# Shaping an antibody Fv against a streptococcal sensor histidine kinase

Our target is a sensor histidine kinase from Streptococcus: MSVSLTYLSDILLTVDSSLDLDSLSPVTQSTLSMVLRELANNVIKHSKADSCQIRLSRNRGIILEFEDDGCGFKEVTGQELQSIRERLSLVDGDLEILSQSHPTIIRVHLKEGGKA

Our starting Fv, with VH and VL each numbered sequentially: VH: EVQLQESGPSLVKPSQTLSLTCSVTGDPSTSGLLSWIRKFPGNKLEYMGYIMVSGKTFYHPSLKSRISITRDTSKNQYYLQLNSVTTEDTATYYCARIPYDYWGQGTSVTVSS VL: DIVLTQSPATLSVTPGDSVSLSCRASQSVGNDLHWYQQKSHESPRLLIKYASTLMSGIPSRFSGSGSGTDFTLSINSVETEDFGMYFCQQTDDRLSTFGGGTKLEIK

This is the structural model for those sequences.
């Protein structure tokens, strides 16, 4: 397990991963990178959060959970998440909003092709 | 299977510090806000504050000068400190993991002069 | 602070009655309104999240409705295990608040 800290603008980002990220396929890495970029942009644009956390793990595929303590998605329609959902459809993944605000929790699931 | 359990003194004198511990067992999930919520006599609930897994905290503005929420991740324990208590701090104190429906059983604290 | 006003404060009913409990917010909270049950000597239990989403394991006789400032918890045909306190909670603001509660008691 690894944990890393950084800042997105003035927001503390914590990354906690139980995965060896370098072992993931290029498609999986590209998809995760795009999802993370879009989620981080939403936090910067909409959130009143002081921090956010990203958790990566394996459970019947790849699980990405994004959590912040703000109100990131309660004013969001499907439009701001649409690019994420469209990218996920290409890899048989999905996005679920587990909590809308205080906290915001988003879960993304990616299936690992051919190895499941 | 996730279980939360509050512990600490049941009686505290005015002006002292109330210190409570929330012990978490079962699912090692780190998701959500570990929160302290209290119920006053008369059944009024107050959300006191929370700590995220990152260590960031938020406190009820009326308590901000006297409250501290901390954690020890190696013990999977969370702590509430409330300084300078008065009889108005008499309540049942709960820890809970929001937005999940995991609550401790609650611990009754009396502040008596 | 967003104030949640619950009414009535006490509701006395006979098992089998259908009831509605009210929660009114001092400002719009969208659908970020949740309902808890708390029986004597127990911790709160989440019944309904986001105004109308029934939690797993909660009997279907419970339902929620409303948005904005006016919310209702309905219990169709109250059973003896339903007596106790009911609280609404808003999470629209980082400072979450609870209503004053409605006591559902046997007549």
């Amino acid at each position: 397990m690894s944990v890393s800290l950084t800042y997105l603008s003035d927001i503390l980002l914590t990354v906690d991963s139980s995965l060896d990220l370098d072992s993931l396929s290029p498609v999986t890495q590209s998809t995760l990178s795009m999802v993370l970029r879009e989620l981080a942009n939403n936090v910067i644009k909409h959130s009143k959060a002081d921090s956010c956390q990203i958790r990566l793990s394996r459970n019947r595929g790849i699980i990405l959970e994004f959590e912040d303590d703000g109100c990131g998605f309660k004013e969001v329609t499907g439009q701001e998440l649409q690019s994420i959902r469209e990218r996920l459809s290409l890899v048989d993944g999905d996005l679920e909003i587990l909590s809308q605000s205080h906290p915001t929790i988003i879960r993304v699931h990616l299936k690992e092709g051919g190895k499941a | 299977e996730v279980q939360l359990q509050e512990s600490g003194p049941s009686l505290v004198k005015p002006s002292q510090t109330l210190s409570l511990t929330c012990s978490v067992t079962g699912d090692p999930s780190t998701s959500g806000l570990l929160s302290w919520i209290r119920k006053f006599p008369g059944n009024k609930l107050e959300y006191m504050g929370y700590i995220m897994v990152s260590g960031k905290t938020f406190y009820h503005p009326s308590l901000k000068s006297r409250i501290s929420i901390t954690r020890d991740t190696s013990k999977n324990q969370y702590y509430l400190q409330l300084n300078s208590v008065t009889t108005e701090d008499t309540a049942t104190y709960y820890c809970a993991r929001i937005p999940y429906d995991y609550w401790g059983q609650g611990t009754s604290v009396t502040v008596s002069s | 602070d967003i104030v949640l006003t619950q009414s009535p404060a006490t509701l006395s009913v006979t098992p089998g009655d259908s009831v509605s409990l009210s929660c009114r917010a001092s400002q719009s909270v969208g659908n970020d309104l949740h309902w808890y049950q708390q029986k004597s000597h127990e911790s709160p239990r989440l019944l309904i999240k986001y105004a109308s989403t029934l939690m797993s394991g909660i009997p279907s006789r419970f339902s929620g409705s409303g948005s904005g400032t006016d919310f209702t918890l309905s219990i169709n045909s109250v059973e003896t295990e339903d007596f106790g306190m009911y609280f609404c909670q808003q999470t629209d603001d980082r400072l979450s608040t609870f209503g004053g509660g409605t006591k559902l008691e046997i007549k």

Every structure here, and the effect of every swap, comes from computational prediction rather than measurement.

## The VH loops and their VL neighbors

We begin with VH Gly32Ser, VH Tyr100Lys and VL Asp93Tyr. Think of this trio as a large downgrade to predicted binding. Beforehand, the VH Gly32 backbone hydrogen-bonds to target Glu67, VH Tyr100 rests against target Ile105, and VL Asp93 grazes target His102. The variant cannot be placed reliably, so we have no new contacts to explain the drop. The starting Fv remains our working design.

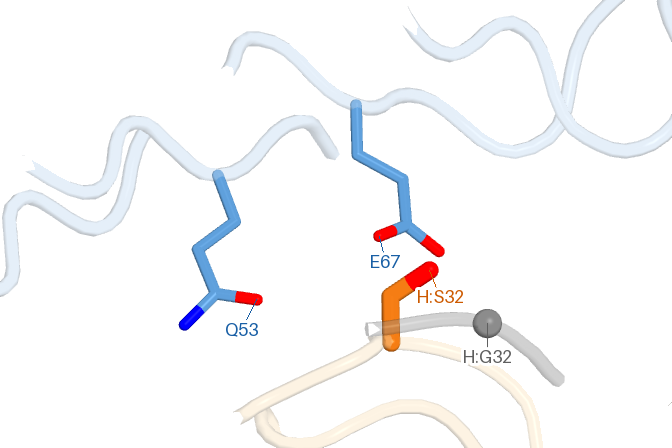
VH Gly32Ser is laid onto the earlier pose near target Gln53 and Glu67, with the old residue gray, the new orange and the target's residues blue. Only one of the repeated predictions is pictured each time, with dashes for its possible hydrogen bonds; the discussion ignores those that don't recur across predictions.

Next come VH Met52Phe, VH Thr57Gln and VL Asp32His. The predicted binding verdict: improved, and we keep all three. VH Met52 touches target Asp68 and Asp69; phenylalanine also reaches Ser51, Cys52 and Glu67, suggesting that a broad ring suits this surface. VL 32 trades a hydrogen bond to target Gln100 for one to the target Cys71 backbone, while VH 57 makes no lasting contact either way. We cannot credit any swap alone.

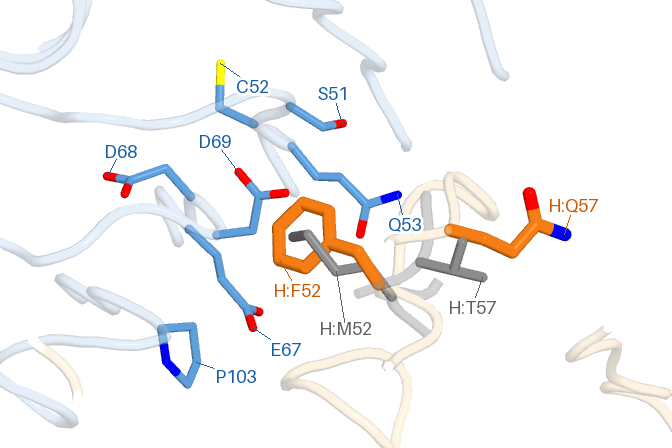
VH Met52Phe and Thr57Gln appear with target Ser51, Cys52, Glu67, Asp68 and Asp69.

When VH Ile98His enters the working design, predicted binding improves, so it stays. Isoleucine only brushes target His102 and Pro103, whereas histidine settles against His102, perhaps because a flat ring fits there better than a branched chain. Elsewhere, VH Ser54 gains contact with target Thr14.

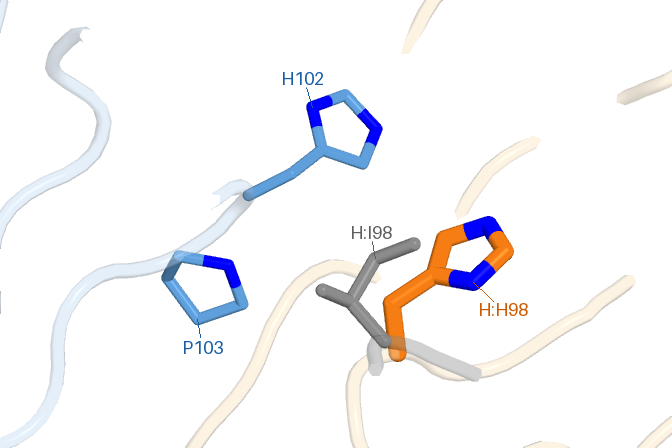
VH Ile98His is shown beside target His102 and Pro103.

Now take VH Leu33Phe, VH Tyr100Arg and VL Asn31His. This variant's predicted affinity sinks far below the working design's. VH 33 still touches target His102 and Pro103, and VH 100 has no stable contact before or after. VL 31 stays against target Glu75 but loses its hydrogen bond to Gln100. Also gone are the hydrogen bonds from VL His32 and Thr91 to target Gln100 and Ser101, and VH Lys56's salt bridge to target Asp50. Those polar losses may explain the fall.

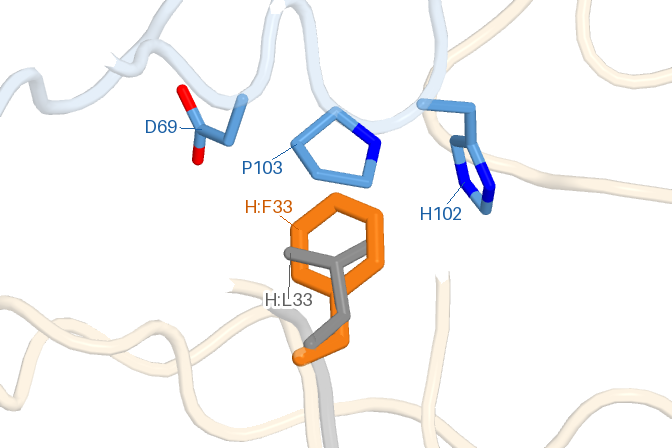
VH Leu33Phe appears with target Asp69, His102 and Pro103.

The binder bearing VH Ser31Asp, VH Phe52His and VL Asn31Thr is predicted to underperform the working design by a wide margin. No dependable pose emerges, so we can only reason from the old contacts. Aspartate at VH 31 might be repelled by target Glu67, histidine might cover less surface than VH Phe52, and threonine might miss VL Asn31's hydrogen bond to target Gln100.

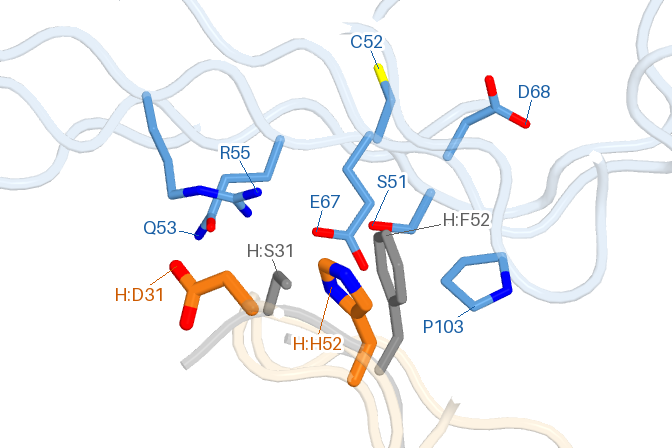
VH Phe52His and Ser31Asp are overlaid on the earlier pose near target Ser51, Arg55, Glu67 and Asp68.

Judged against the working design, VH Leu33Val, VH Phe52Asn and VL Thr91Ser confer greatly diminished binding in the prediction. Each side chain shrinks. VH Val33 keeps target Pro103 but loses His102, VH Asn52 merely skims target Ser51 and Asp69, and VL Ser91 gives up the hydrogen bond to target Ser101. The binder shifts, forming some new contacts but losing hydrogen bonds to target Glu67 and Asp69. The lost bulk may have helped seat it.

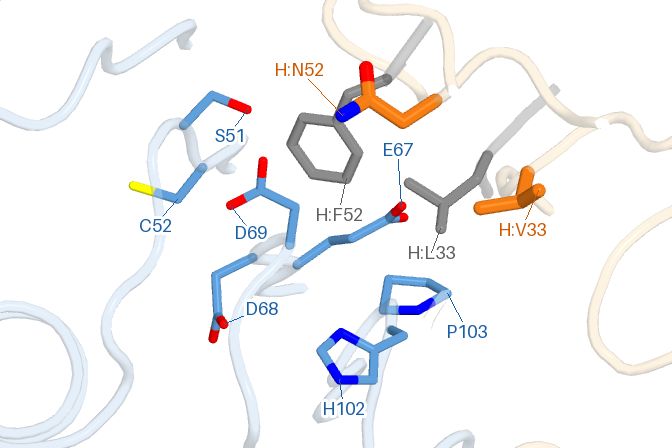
VH Phe52Asn and Leu33Val appear with target Ser51, Glu67, Asp69, His102 and Pro103.

## Around target Lys74

Our next step combines VH Ser54Thr, VL His32Leu and VL Met55Ala. Think of these as an upgrade to predicted binding; all three carry forward. VH Thr54 keeps serine's hydrogen bond to target Ser51 and its contact with Thr14, and also nestles against Ser51, Cys52 and Gln53. VL His32, by now hydrogen-bonded to target Gln100 and the Phe73 backbone, gives way to a leucine lying against target Phe73, Lys74, Gln100 and Ser101. VL 55 has no persistent contact either way. Snug fit may offset the lost hydrogen bonds, though the swaps' effects cannot be separated.

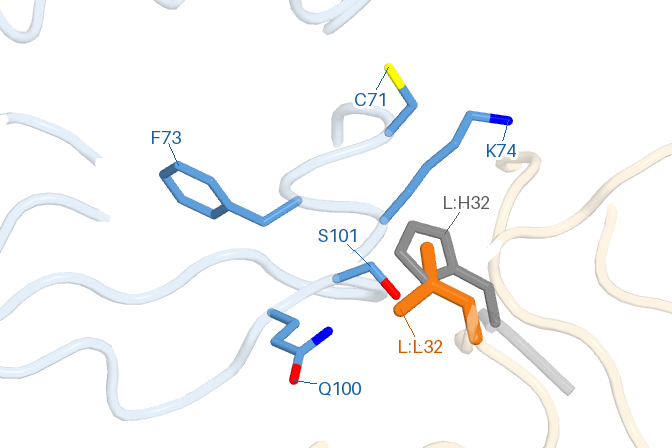
VL His32Leu is shown among target Phe73, Lys74, Gln100 and Ser101.

What about VL Asp92Met alone? The predicted binding verdict: steady, so we retain aspartate. Methionine still leans on target Lys74 but cannot form the salt bridge, while VH Lys56 picks up contact with target Asp50. Perhaps that bridge is worth little, as often happens when water competes for the charges.

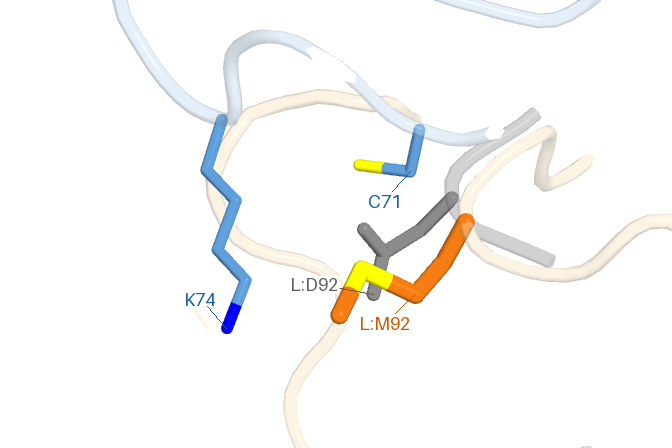
VL Asp92Met appears beside target Cys71 and Lys74.

When VL Ser28Arg is introduced, predicted binding holds steady. Serine and arginine both scarcely reach target Lys74, so this position probably lies too far out to matter much. The working design is unchanged.

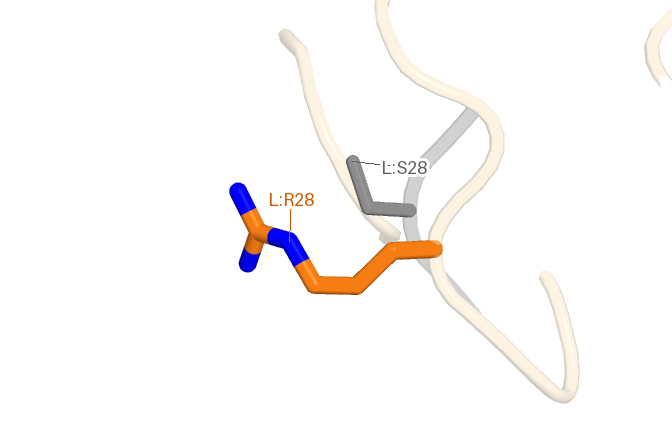
VL Ser28Arg is shown with no target residue close enough to draw.

## The target's His102 loop and nearby strands

Consider VL Tyr50Asn, Arg94Tyr and Ser96Tyr together. This variant's affinity is expected to fall below the working design's. VL Asn50 hydrogen-bonds to target Gln100 but lacks tyrosine's packing. VL 94 exchanges its salt bridge with target Asp50 for hydrogen bonds to the backbone of target Lys48, Asp50 and Asp69. VL Tyr96 presses on target His102, which serine hardly reaches, while VH Tyr47 and Tyr50 lose hold of it. The new ring may be displacing useful partners.

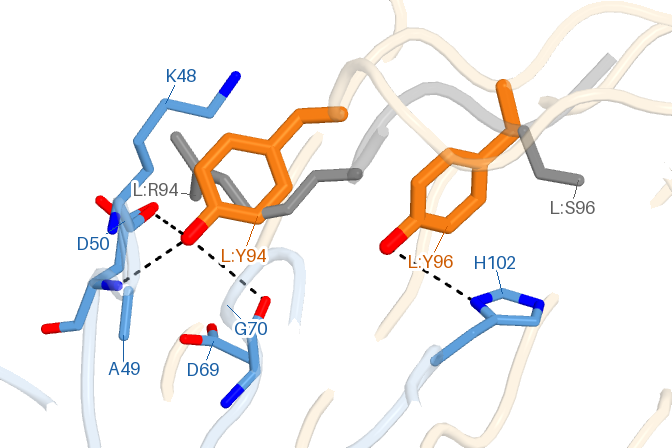
VL Arg94Tyr and Ser96Tyr appear with target Lys48, Asp50, Asp69 and His102.

The binder bearing VH Ser31Tyr, VH Pro99Lys and VL Gly30Asp underperforms the working design in predicted binding. VH 31 trades its hydrogen bond to target Glu67 for contact with Arg55. VH Pro99 fits against target Ser99, Pro103 and Ile105, whereas lysine offers a hydrogen bond to the target Leu98 backbone. VL Asp30 adds a salt bridge to target Lys74, apparently too little compensation, especially as VH Tyr47, Tyr50 and His98 lose contacts with target His102.

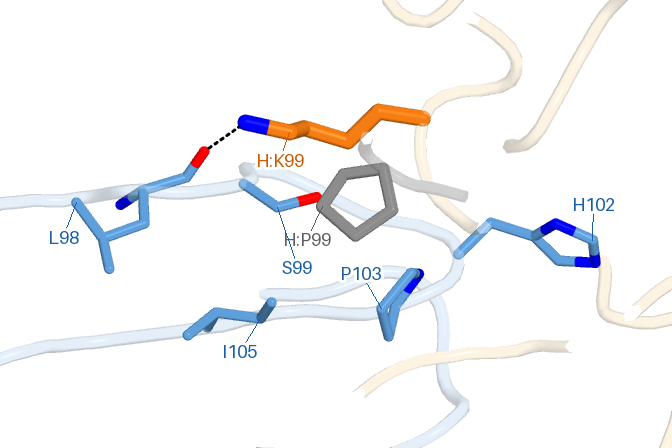
VH Pro99Lys is shown near target Leu98, Ser99, Pro103 and Ile105.

Judged against the working design, VH Ser31Asn, VH Thr54Tyr and VL Tyr50Arg confer much weaker predicted binding. VH 31 again exchanges target Glu67 for Arg55. VH Tyr54 engages target Thr14 but abandons threonine's contacts with Ser51, Cys52 and Gln53, perhaps because it is too large. VL Arg50 still touches target Gln100 but no longer hydrogen-bonds to its backbone.

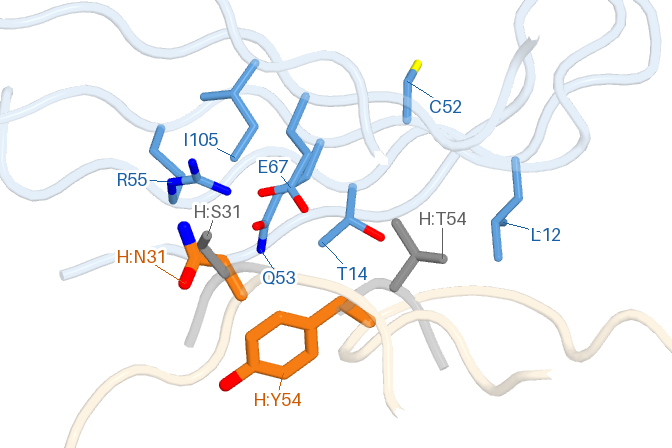
VH Thr54Tyr and Ser31Asn appear with target Thr14, Gln53, Arg55 and Glu67.

Now we have VH Ser31Arg, VH Lys56Phe and VL Leu32Ala. Think of this set as a downgrade to modelled binding. VH Arg31 replaces the hydrogen bond to target Glu67 with a salt bridge to Glu65, but sits near target Arg55 and Arg107, which probably repel it. VH 56 moves from target Leu12 and Ser51 to Asp50 and Ser51. VL Ala32 holds none of leucine's contacts, presumably being too short.

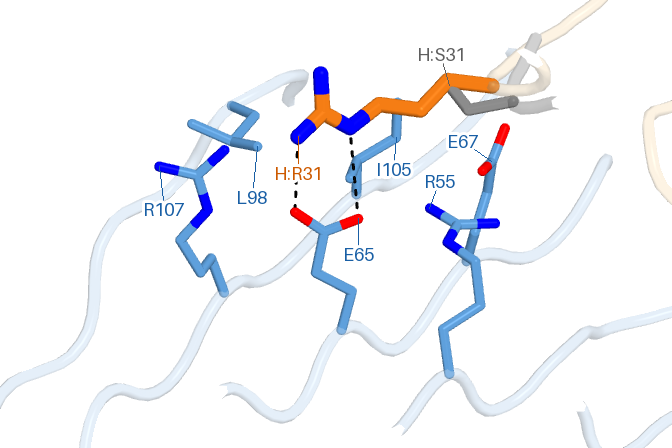
VH Ser31Arg is shown among target Arg55, Glu65, Glu67 and Arg107.

## The patch around target Asp68

We turn to VH Leu33Tyr, VH Phe52Leu and VL Asn31Asp. The computed binding verdict: much worse. In the working design, VH Leu33 meets target His102 and Pro103, VH Phe52 covers this patch, and VL Asn31 hydrogen-bonds to target Gln100. The variant's placement is too uncertain to tell us which contacts survive.

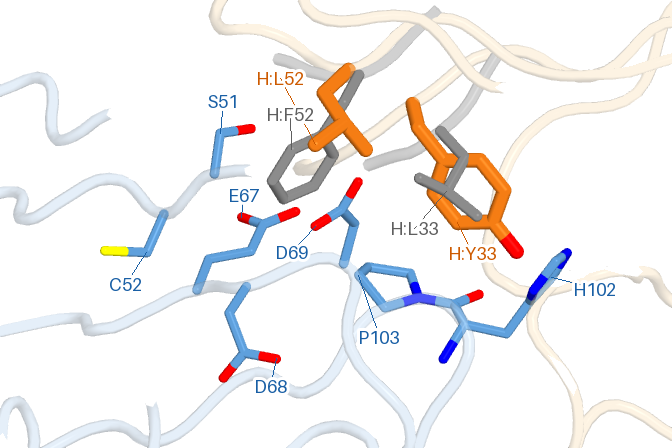
VH Phe52Leu and Leu33Tyr are laid onto the earlier pose near target Glu67, Asp68, Asp69, His102 and Pro103.

When VH Phe52Ile is introduced by itself, predicted binding declines sharply. Phenylalanine spans target Ser51, Glu67, Asp68, Asp69 and Pro103; isoleucine reaches only Asp69. VH Ser31 also loses its hydrogen bond to target Glu67, and VH Tyr47 releases target His102. Both side chains are hydrophobic, so the ring's size and flatness are probably what count. We keep phenylalanine.

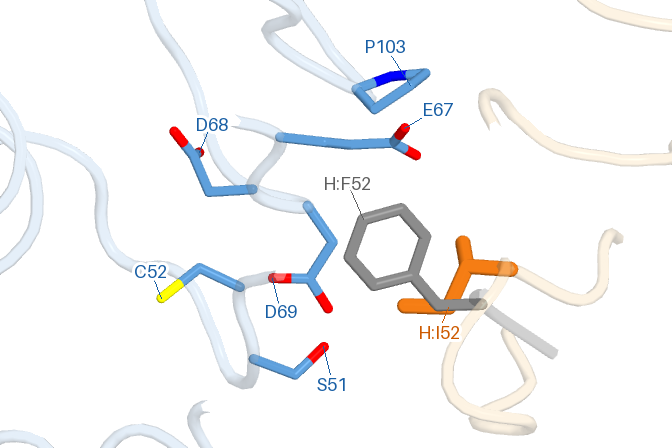
VH Phe52Ile appears with target Ser51, Glu67, Asp68, Asp69 and Pro103.

## The whole interface

The best design carries VH Met52Phe, Ser54Thr, Thr57Gln and Ile98His, plus VL Asp32Leu and Met55Ala. It is predicted to bind far better than the start, with a confidently modelled interface.

Here is its sequence: VH: EVQLQESGPSLVKPSQTLSLTCSVTGDPSTSGLLSWIRKFPGNKLEYMGYIFVTGKQFYHPSLKSRISITRDTSKNQYYLQLNSVTTEDTATYYCARHPYDYWGQGTSVTVSS VL: DIVLTQSPATLSVTPGDSVSLSCRASQSVGNLLHWYQQKSHESPRLLIKYASTLASGIPSRFSGSGSGTDFTLSINSVETEDFGMYFCQQTDDRLSTFGGGTKLEIK

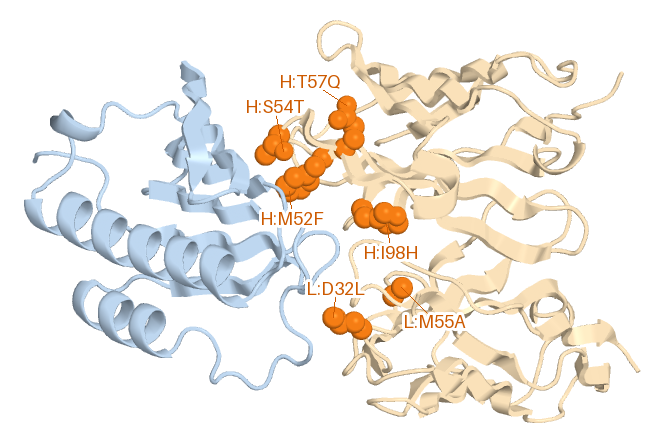
The whole complex shows the target in pale blue and the binder in pale orange, with side chains that differ from the start as orange spheres.

So what does this target want? The predictions favor phenylalanine at VH 52, spread across the patch around target Asp68, and histidine at VH 98, against target His102. Single swaps support both.

From combined swaps, and so less certainly, they favor compact threonine at VH 54, hydrophobic leucine at VL 32 and VH 33, and proline at VH 99. They also favor preserving the surrounding hydrogen bonds: VH Ser31 and Gly32 to target Glu67, VH Tyr47 to target His102, VH Tyr50 to target Asp69, VL Asn31 and Tyr50 to target Gln100, and VL Thr91 to target Ser101. VL Arg94 supplies a positive partner for target Asp50, while VL 28 and 92 tolerate the swaps tried.

The predictions argue against giving up the phenyl ring at VH 52 and, more tentatively, against enlarging VH 31 or crowding target His102. Nor do they reward the variants that gain a salt bridge while losing close packing.